User: The target is nitrogen regulatory protein P-II: MYDATKLVIITERTILDGVTALIEQGGATGYTHVDAGGKGSRGKRSASRPGISGVMSNVKIESIVADRKTAEEIITAVATKYFQHYSGIAYVEPVEILRRHKFEV

The starting antibody Fv, numbered sequentially along each chain, is: VH: EVQLVQSGAEVKKPGASVKVSCKASGYTFTTAAYHWVRQAPGQGLEWIGGILGGTGKTFYRRKFQGRVTMTADTSTSTVYMELSSLRSEDTAVYYCARMPLLSLGSFDYWGQGTLVTVSS VL: DVQVTQSPSSLSASVGDRVTITCRSSQSVDGGDPLQTLSWYLHKPGKAPQLLIYEISNRFSGVPDRFSGSGSGTDFTLTISSLQPEDFATYYCQQSYKHTSTFGQGTKVEIK

The predicted pose of the binder on its target:
């Protein structure tokens, strides 16, 4: 098992492509995303998409990177770029993985 | 401080290839993208393509697809652009430029430029 | 491909003049796509281009406050409030979408 860091971003679907571009530029070699529902603060900044319930308007985006510094730089860039105008949360968590070569650049 | 230093001027014949280097310093190489922009005599700036420093993923303007190859070497913090099948209209000053993570989409620092002359 | 058109192609002005350059993009820059953006550059012969404005209206580090950017949708403006001798140059707008870019054709600002 190898130590790594997972970054997680839960936010509005409208910025999915922006967030994944920052993940890739930050040095991550891959990511996954899933549709997410829930209750909480949905941003009002999606004025072009009124009336959508909170159940299907969010995405959860995950990426695993080799070290915490990389993950923190990526989520900082996401928050700086988007979280003034779009609702979302971002966090990191330690993980253990089977294959280290997924991070090699 | 951020610096981008390019290789020296080149003179090539039509049909040849040229490879220009751009060495980055003063910043985390792997979180930036590096782009190539050229200016032919009497013309404006023309974007050629870019490469992610961390992964080597490339993005080429359609006009150059098939003739351009960009590579990145993280161990030397250097990116390269190779342009093949050169023609006289490829005579230009070629610049590398940095696209930083925090201001994605803009080129905040530029290399000094490399003159490539294509003539018989 | 995104097309970016600047106006005018050239202009003559005196030191102290207010100068306005416009840029039109064939795609909306702020229309809900968070990776679309617009930047402005200054370029003098024999020098590398210099970033002036990023993300429509933010001055880059060290850029004097006489430079300002504005606009939305497809129409954008660079304004120089009081032209200085060092401002005679060619100016470019640049539209970016994700990792692709398109430059305008340039606007040459010449001394009158």
């Amino acid at each position: 098992m190898y130590d790594a860091t997972k970054l997680v971003i839960i936010t509005e679907r409208t910025i999915l492509d922006g967030v994944t571009a920052l993940i890739e530029q930050g040095g991550a070699t891959g990511y996954t995303h899933v549709d997410a529902g829930g209750k909480g603060s949905r941003g009002k900044r999606s004025a072009s998409r009124p009336g959508i319930s909170g159940v299907m308007s969010n995405v959860k985006i995950e990426s695993i990177v080799a070290d915490r510094k990389t993950a923190e730089e990526i989520i900082t860039a996401v928050a700086t770029k988007y979280f003034q105008h779009y609702s979302g949360i971002a966090y990191v968590e330690p993980v253990e993985i089977l294959r280290r070569h997924k991070f090699e650049v | 401080e951020v610096q981008l230093v390019q290789s020296g001027a080149e003179v090539k014949k039509p049909g040849a290839s040229v490879k220009v280097s751009c060495k980055a310093s003063g910043y985390t190489f792997t979180t930036a993208a590096y782009h190539w922009v050229r200016q032919a005599p009497g013309q404006g700036l023309e974007w050629i393509g870019g490469i992610l420093g961390g992964t080597g993923k490339t993005f080429y303007r359609r006009k150059f697809q098939g003739r351009v190859t960009m590579t990145a070497d993280t161990s030397t913090s250097t990116v390269y652009m190779e342009l093949s099948s050169l023609r006289s209209e490829d005579t230009a000053v070629y610049y590398c430029a940095r696209m930083p993570l925090l201001s994605l989409g803009s080129f905040d620092y530029w290399g000094q430029g490399t003159l490539v002359t294509v003539s018989s | 491909d995104v097309q970016v058109t600047q106006s005018p192609s050239s202009l003559s002005a005196s030191v102290g003049d207010r100068v306005t350059i416009t840029c039109r993009s064939s795609q909306s820059v702020d229309g809900g796509d968070p990776l679309q953006t617009l930047s402005w550059y200054l370029h003098k012969p024999g020098k590398a281009p210099q970033l002036l404005i990023y993300e429509i209206s933010n001055r880059f580090s060290g850029v004097p406050d006489r430079f300002s950017g504005s606009g939305s949708g497809t129409d954008f403006t660079l304004t120089i409030s009081s032209l200085q001798p060092e401002d005679f140059a060619t100016y470019y707008c640049q539209q970016s979408y994700k990792h692709t870019s398109t430059f305008g054709q340039g606007t040459k600002v010449e001394i009158k």

All structures and binding changes here are predictions, not measurements.

What is the net effect on binding of heavy-chain M99L with light-chain L35H?

Model: A large predicted loss. At the start, heavy-chain Met99 makes a backbone hydrogen bond with target Gln25, and light-chain Leu35 rests against target Asp17, Gly18 and Ala21. The variant cannot be placed reliably on the target, and neither substitution can be blamed alone.

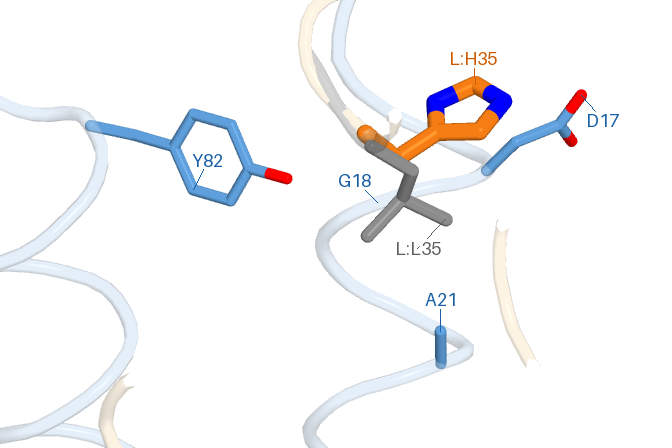
Light-chain L35H, old side chain gray and new orange, with target Asp17, Gly18, Ala21 and Tyr82 in blue. In every panel, a dashed line is a polar contact in that particular model; the text goes by what most predictions agree on, which may be fewer bonds.

User: Weaker or stronger: the binder with light-chain H99F?

Model: Stronger, by prediction. In CDR-L3, histidine's hydrogen bond to target Gln25 gives way to a phenyl ring lying against Glu24 and Gln25, which may cover that helix better. Heavy-chain Thr28 and Thr31 also gain hydrogen bonds to target Glu73, though some packing elsewhere is lost. This becomes the best design so far.

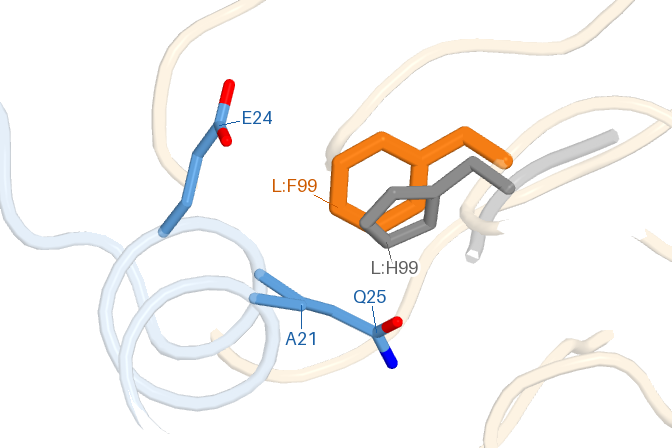
Light-chain H99F with target Ala21, Glu24 and Gln25.

User: So if I add heavy-chain L102G, does binding go down?

Model: No, it is predicted to hold steady. This CDR-H3 leucine touches target Ala77 and Thr80, whereas glycine only grazes the surface, suggesting those contacts are dispensable. The substitution is not kept.

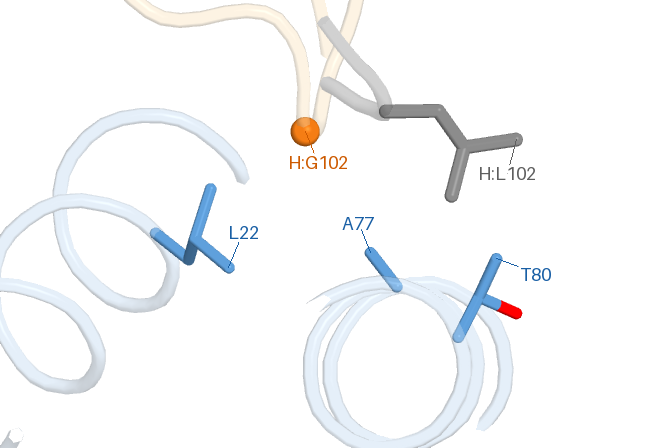
Heavy-chain L102G with target Leu22, Ala77 and Thr80.

User: Does the light-chain K98A variant enhance binding?

Model: No, it sharply reduces predicted binding. The CDR-L3 lysine lies against target Ala21 and forms a salt bridge with Glu24. Alanine has neither the reach nor the charge, which may explain why no dependable binding arrangement emerges.

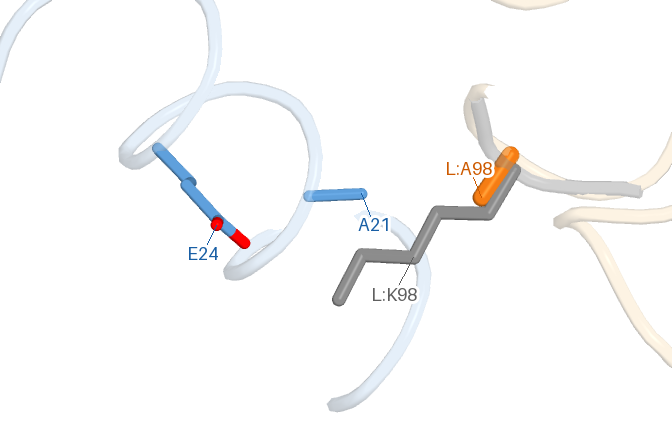
Light-chain K98A overlaid on the earlier design's pose, with target Ala21 and Glu24.

User: Would heavy-chain P100K hurt how this binder sticks?

Model: Yes, it's predicted to hurt. The CDR-H3 proline has a backbone hydrogen bond with target Gln25, which lysine hardly contacts. Heavy-chain Thr28 and Thr31 each lose a hydrogen bond too, so the long, charged side chain may disturb the neighboring loop.

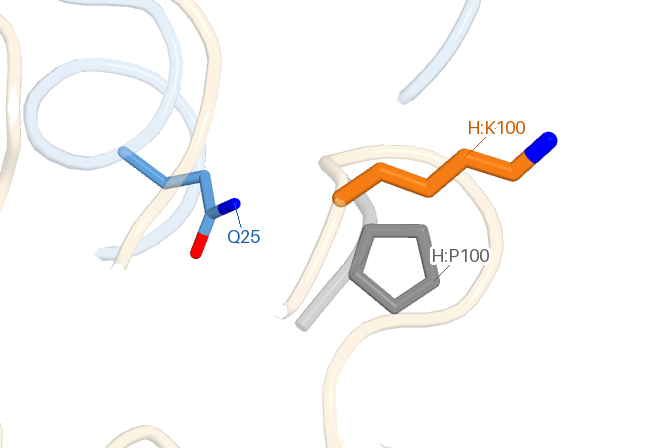
Heavy-chain P100K with target Gln25.

User: Is the effect of heavy-chain A32N on affinity positive, negative, or null?

Model: Positive, as modelled. Both residues only brush target Gln25 from CDR-H1, but heavy-chain Leu104 now settles against that glutamine, so the benefit may be indirect. A32N joins light-chain H99F in the best design so far.

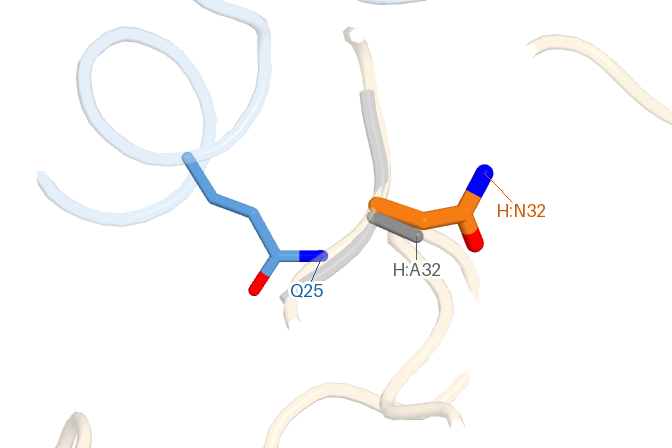
Heavy-chain A32N with target Gln25.

User: What is the net effect of heavy-chain N32Y and A33T together?

Model: A large loss in computed binding. Beforehand, heavy-chain Asn32 skims target Gln25 and heavy-chain Ala33 sits against it. Larger side chains might crowd this spot, but the variant's placement is too uncertain to tell.

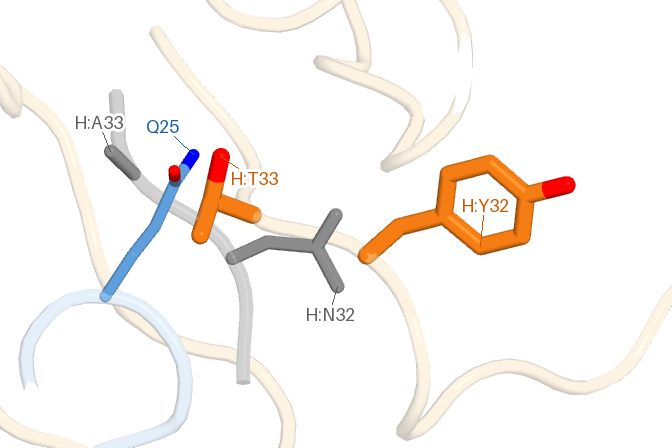
Heavy-chain N32Y and A33T with target Gln25.

User: Weaker or stronger: heavy-chain T55N with light-chain F99Y?

Model: Much weaker, by prediction. In CDR-H2, asparagine trades threonine's packing against target Gly27 and Val105 for hydrogen bonds to the backbone of Glu24 and Ala28. Tyrosine trades phenylalanine's packing against target Glu24 and Gln25 for a bond to the Ala21 backbone. The new bonds may not repay the lost packing and the cost of stripping water from polar groups.

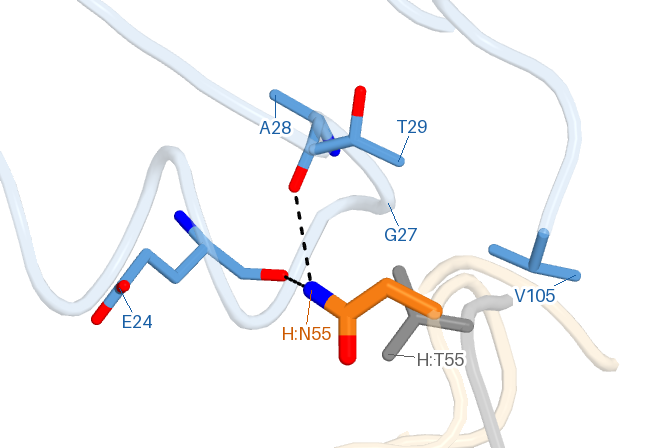
Heavy-chain T55N with target Glu24, Gly27, Ala28 and Val105.

User: So if I introduce light-chain P34Q, does binding go down?

Model: No, it is expected to stay about level. The CDR-L1 proline contacts target Gly18 and Tyr82, while glutamine keeps Tyr82 and hydrogen-bonds to Tyr86. The exchange looks even, and proline stays.

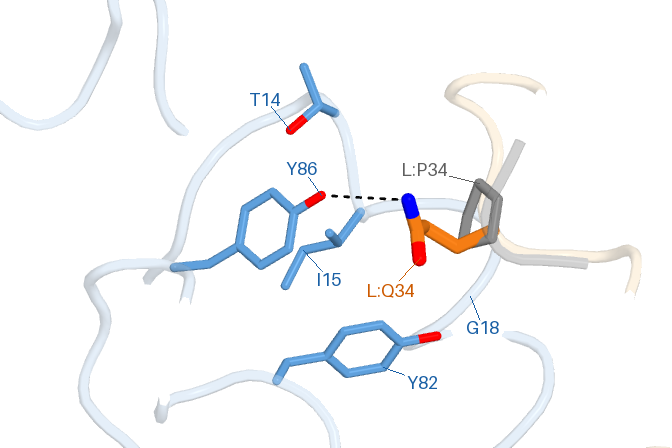
Light-chain P34Q with target Gly18, Tyr82 and Tyr86.

User: Does heavy-chain T55I enhance binding?

Model: No, it reduces modelled binding. Isoleucine touches target Glu24, Gly27 and Thr29 instead of Gly27 and Val105, while heavy-chain Thr28 and Thr31 lose contacts with target Glu73. The extra bulk may shift how the antibody sits.

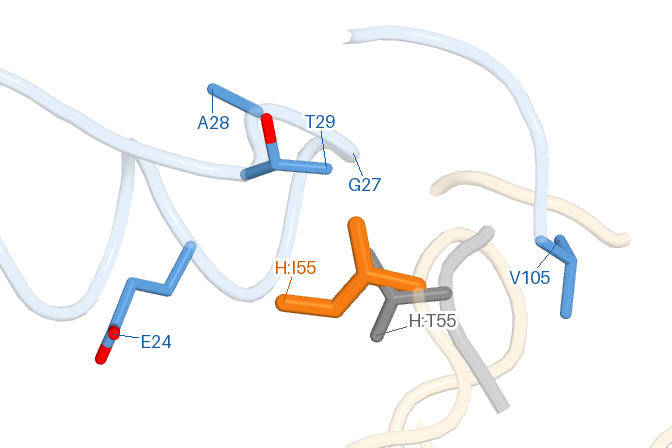
Heavy-chain T55I with target Glu24, Gly27, Thr29 and Val105.

User: Would light-chain K98T hurt binding?

Model: Yes, it's predicted to. Threonine loses the salt bridge to target Glu24 and scarcely reaches Ala21, and light-chain Phe99 also slips off target Glu24. As with alanine, the result points to a need for lysine's length and charge.

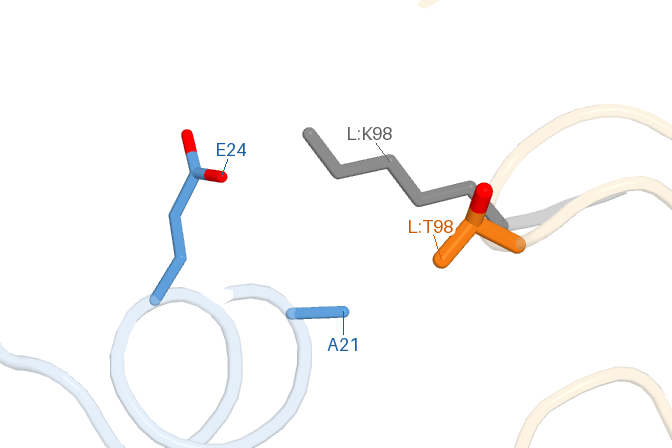
Light-chain K98T with target Ala21 and Glu24.

User: Is the effect of heavy-chain P100S plus L104F positive, negative, or null?

Model: Positive for predicted affinity. Serine, like proline in the preceding best design, makes only glancing contact with target Gln25. Phenylalanine meets target Ala21, Leu22 and Gln25 just as leucine does, perhaps filling the space more fully. Heavy-chain Thr31 gains contact with target Thr70, and light-chain Pro34 with target Asp17. Both CDR-H3 substitutions enter the best design so far, though their contributions cannot be separated.

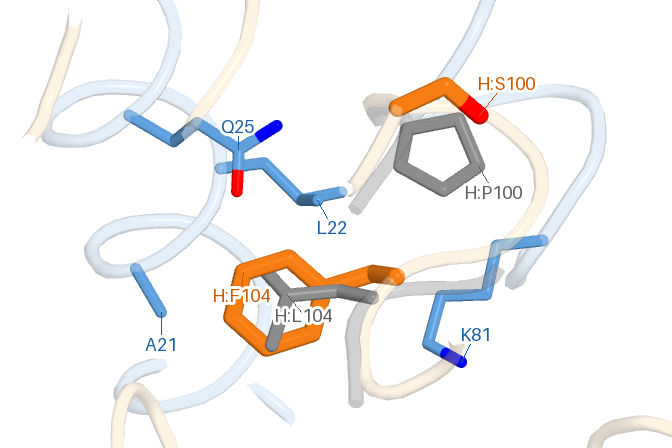
Heavy-chain P100S and L104F with target Ala21, Leu22, Gln25 and Lys81.

User: What is the net effect of heavy-chain N32R?

Model: A large predicted loss in binding. Arginine engages target Gln25 as little as asparagine does, but heavy-chain Thr31 and Met99 both lose their backbone hydrogen bonds with it. A new one between heavy-chain Leu102 and target Lys81 apparently cannot compensate. A bulky residue here may unsettle the surrounding loops.

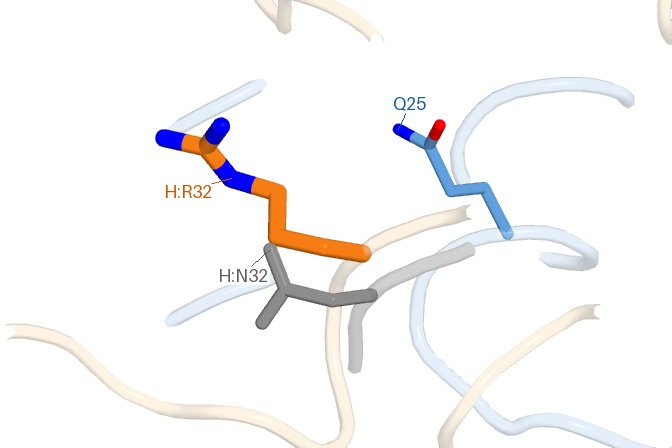
Heavy-chain N32R with target Gln25.

User: Weaker or stronger: the binder with light-chain F99L?

Model: Weaker, as computed. Phenylalanine covers target Glu24 and Gln25, whereas leucine finds no consistent contact. Hydrophobicity alone seems insufficient without the ring's reach and flat face.

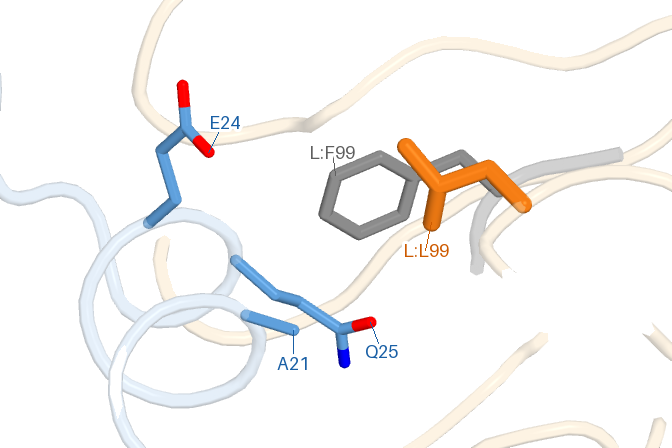
Light-chain F99L with target Ala21, Glu24 and Gln25.

User: So if I introduce heavy-chain T30H, does binding go down?

Model: No, predicted binding holds steady. This CDR-H1 threonine lightly brushes target Gln25, Gly26 and Gly27. Histidine hydrogen-bonds to target Thr70, but heavy-chain Thr31 loses its contact there, possibly cancelling the gain. Threonine stays.

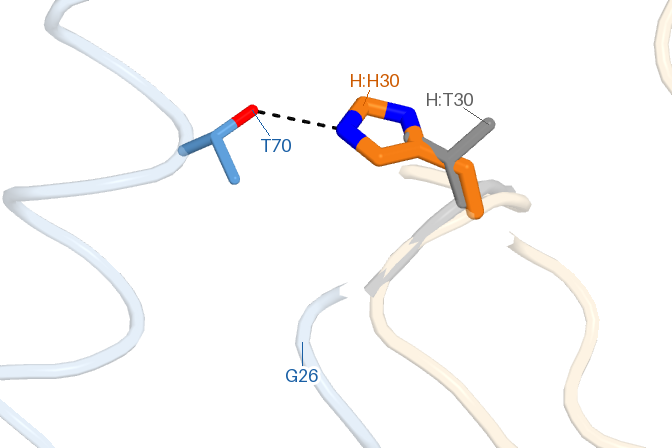
Heavy-chain T30H with target Gly26 and Thr70.

User: Does the variant with heavy-chain G54E and S100G enhance binding?

Model: No, it greatly reduces predicted binding. In CDR-H2, glutamate presses against target Gly27, which glycine only grazes, while heavy-chain position 100 remains marginal to target Gln25. Light-chain Pro34 loses target Asp17 and Gly18, and heavy-chain Thr31 loses target Thr70. Added bulk and charge in one loop, or flexibility in the other, could be responsible.

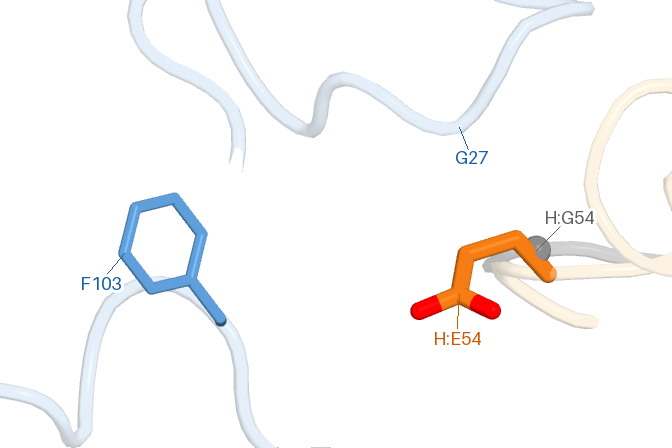
Heavy-chain G54E with target Gly27 and Phe103.

User: Would heavy-chain L52Y hurt how the binder sticks?

Model: Yes, it's expected to hurt. Both side chains rest on target Glu24 and Gln25 from CDR-H2, so the local contacts don't explain it. The larger ring may nudge other loops, since contacts with target Ala21, Thr70 and Glu73 are lost elsewhere.

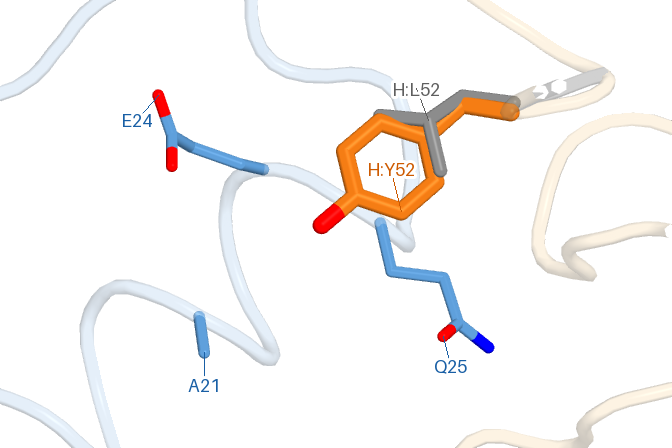
Heavy-chain L52Y with target Ala21, Glu24 and Gln25.

User: Which design is best overall?

Model: The one carrying heavy-chain A32N, P100S and L104F with light-chain H99F, which is predicted to bind far better than the start: VH: EVQLVQSGAEVKKPGASVKVSCKASGYTFTTNAYHWVRQAPGQGLEWIGGILGGTGKTFYRRKFQGRVTMTADTSTSTVYMELSSLRSEDTAVYYCARMSLLSFGSFDYWGQGTLVTVSS VL: DVQVTQSPSSLSASVGDRVTITCRSSQSVDGGDPLQTLSWYLHKPGKAPQLLIYEISNRFSGVPDRFSGSGSGTDFTLTISSLQPEDFATYYCQQSYKFTSTFGQGTKVEIK

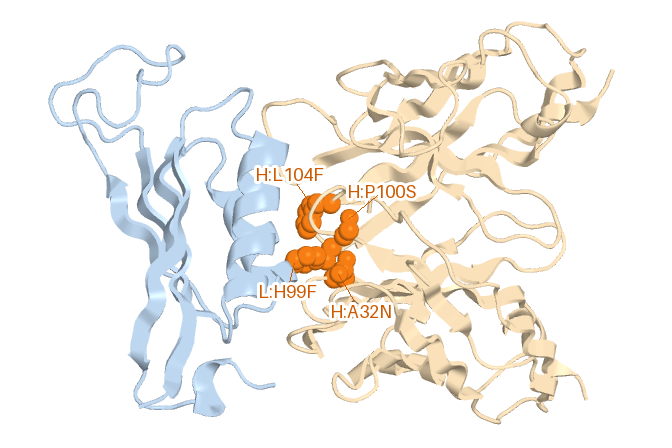
The final complex, target pale blue and binder pale orange, with side chains that differ from the start as orange spheres.

User: What does this target want from a binder?

Model: The predictions favor a close fit around the target helix bearing Ala21, Leu22, Glu24 and Gln25. Light-chain Phe99 supplies a nonpolar ring, supported by heavy-chain Leu52, Leu101 and Phe104, the last favored together with Ser100. Target Glu24 pairs with two long, positive side chains, light-chain Lys98 and heavy-chain Lys57. Heavy-chain Thr31 and Met99 hold target Gln25 through backbone hydrogen bonds, and the small, polar heavy-chain Thr28 and Thr31 bond to target Glu73.

They also favor asparagine at heavy-chain 32 and threonine at heavy-chain 55, while heavy-chain 30 and 102 and light-chain 34 each tolerate the substitution tried. They argue against shortening light-chain Lys98, removing the ring at light-chain 99, or putting large side chains at heavy-chain 32, 52 or 100. An added hydrogen bond does not by itself promise better predicted binding, especially when it costs contacts around target Glu24 and Gln25.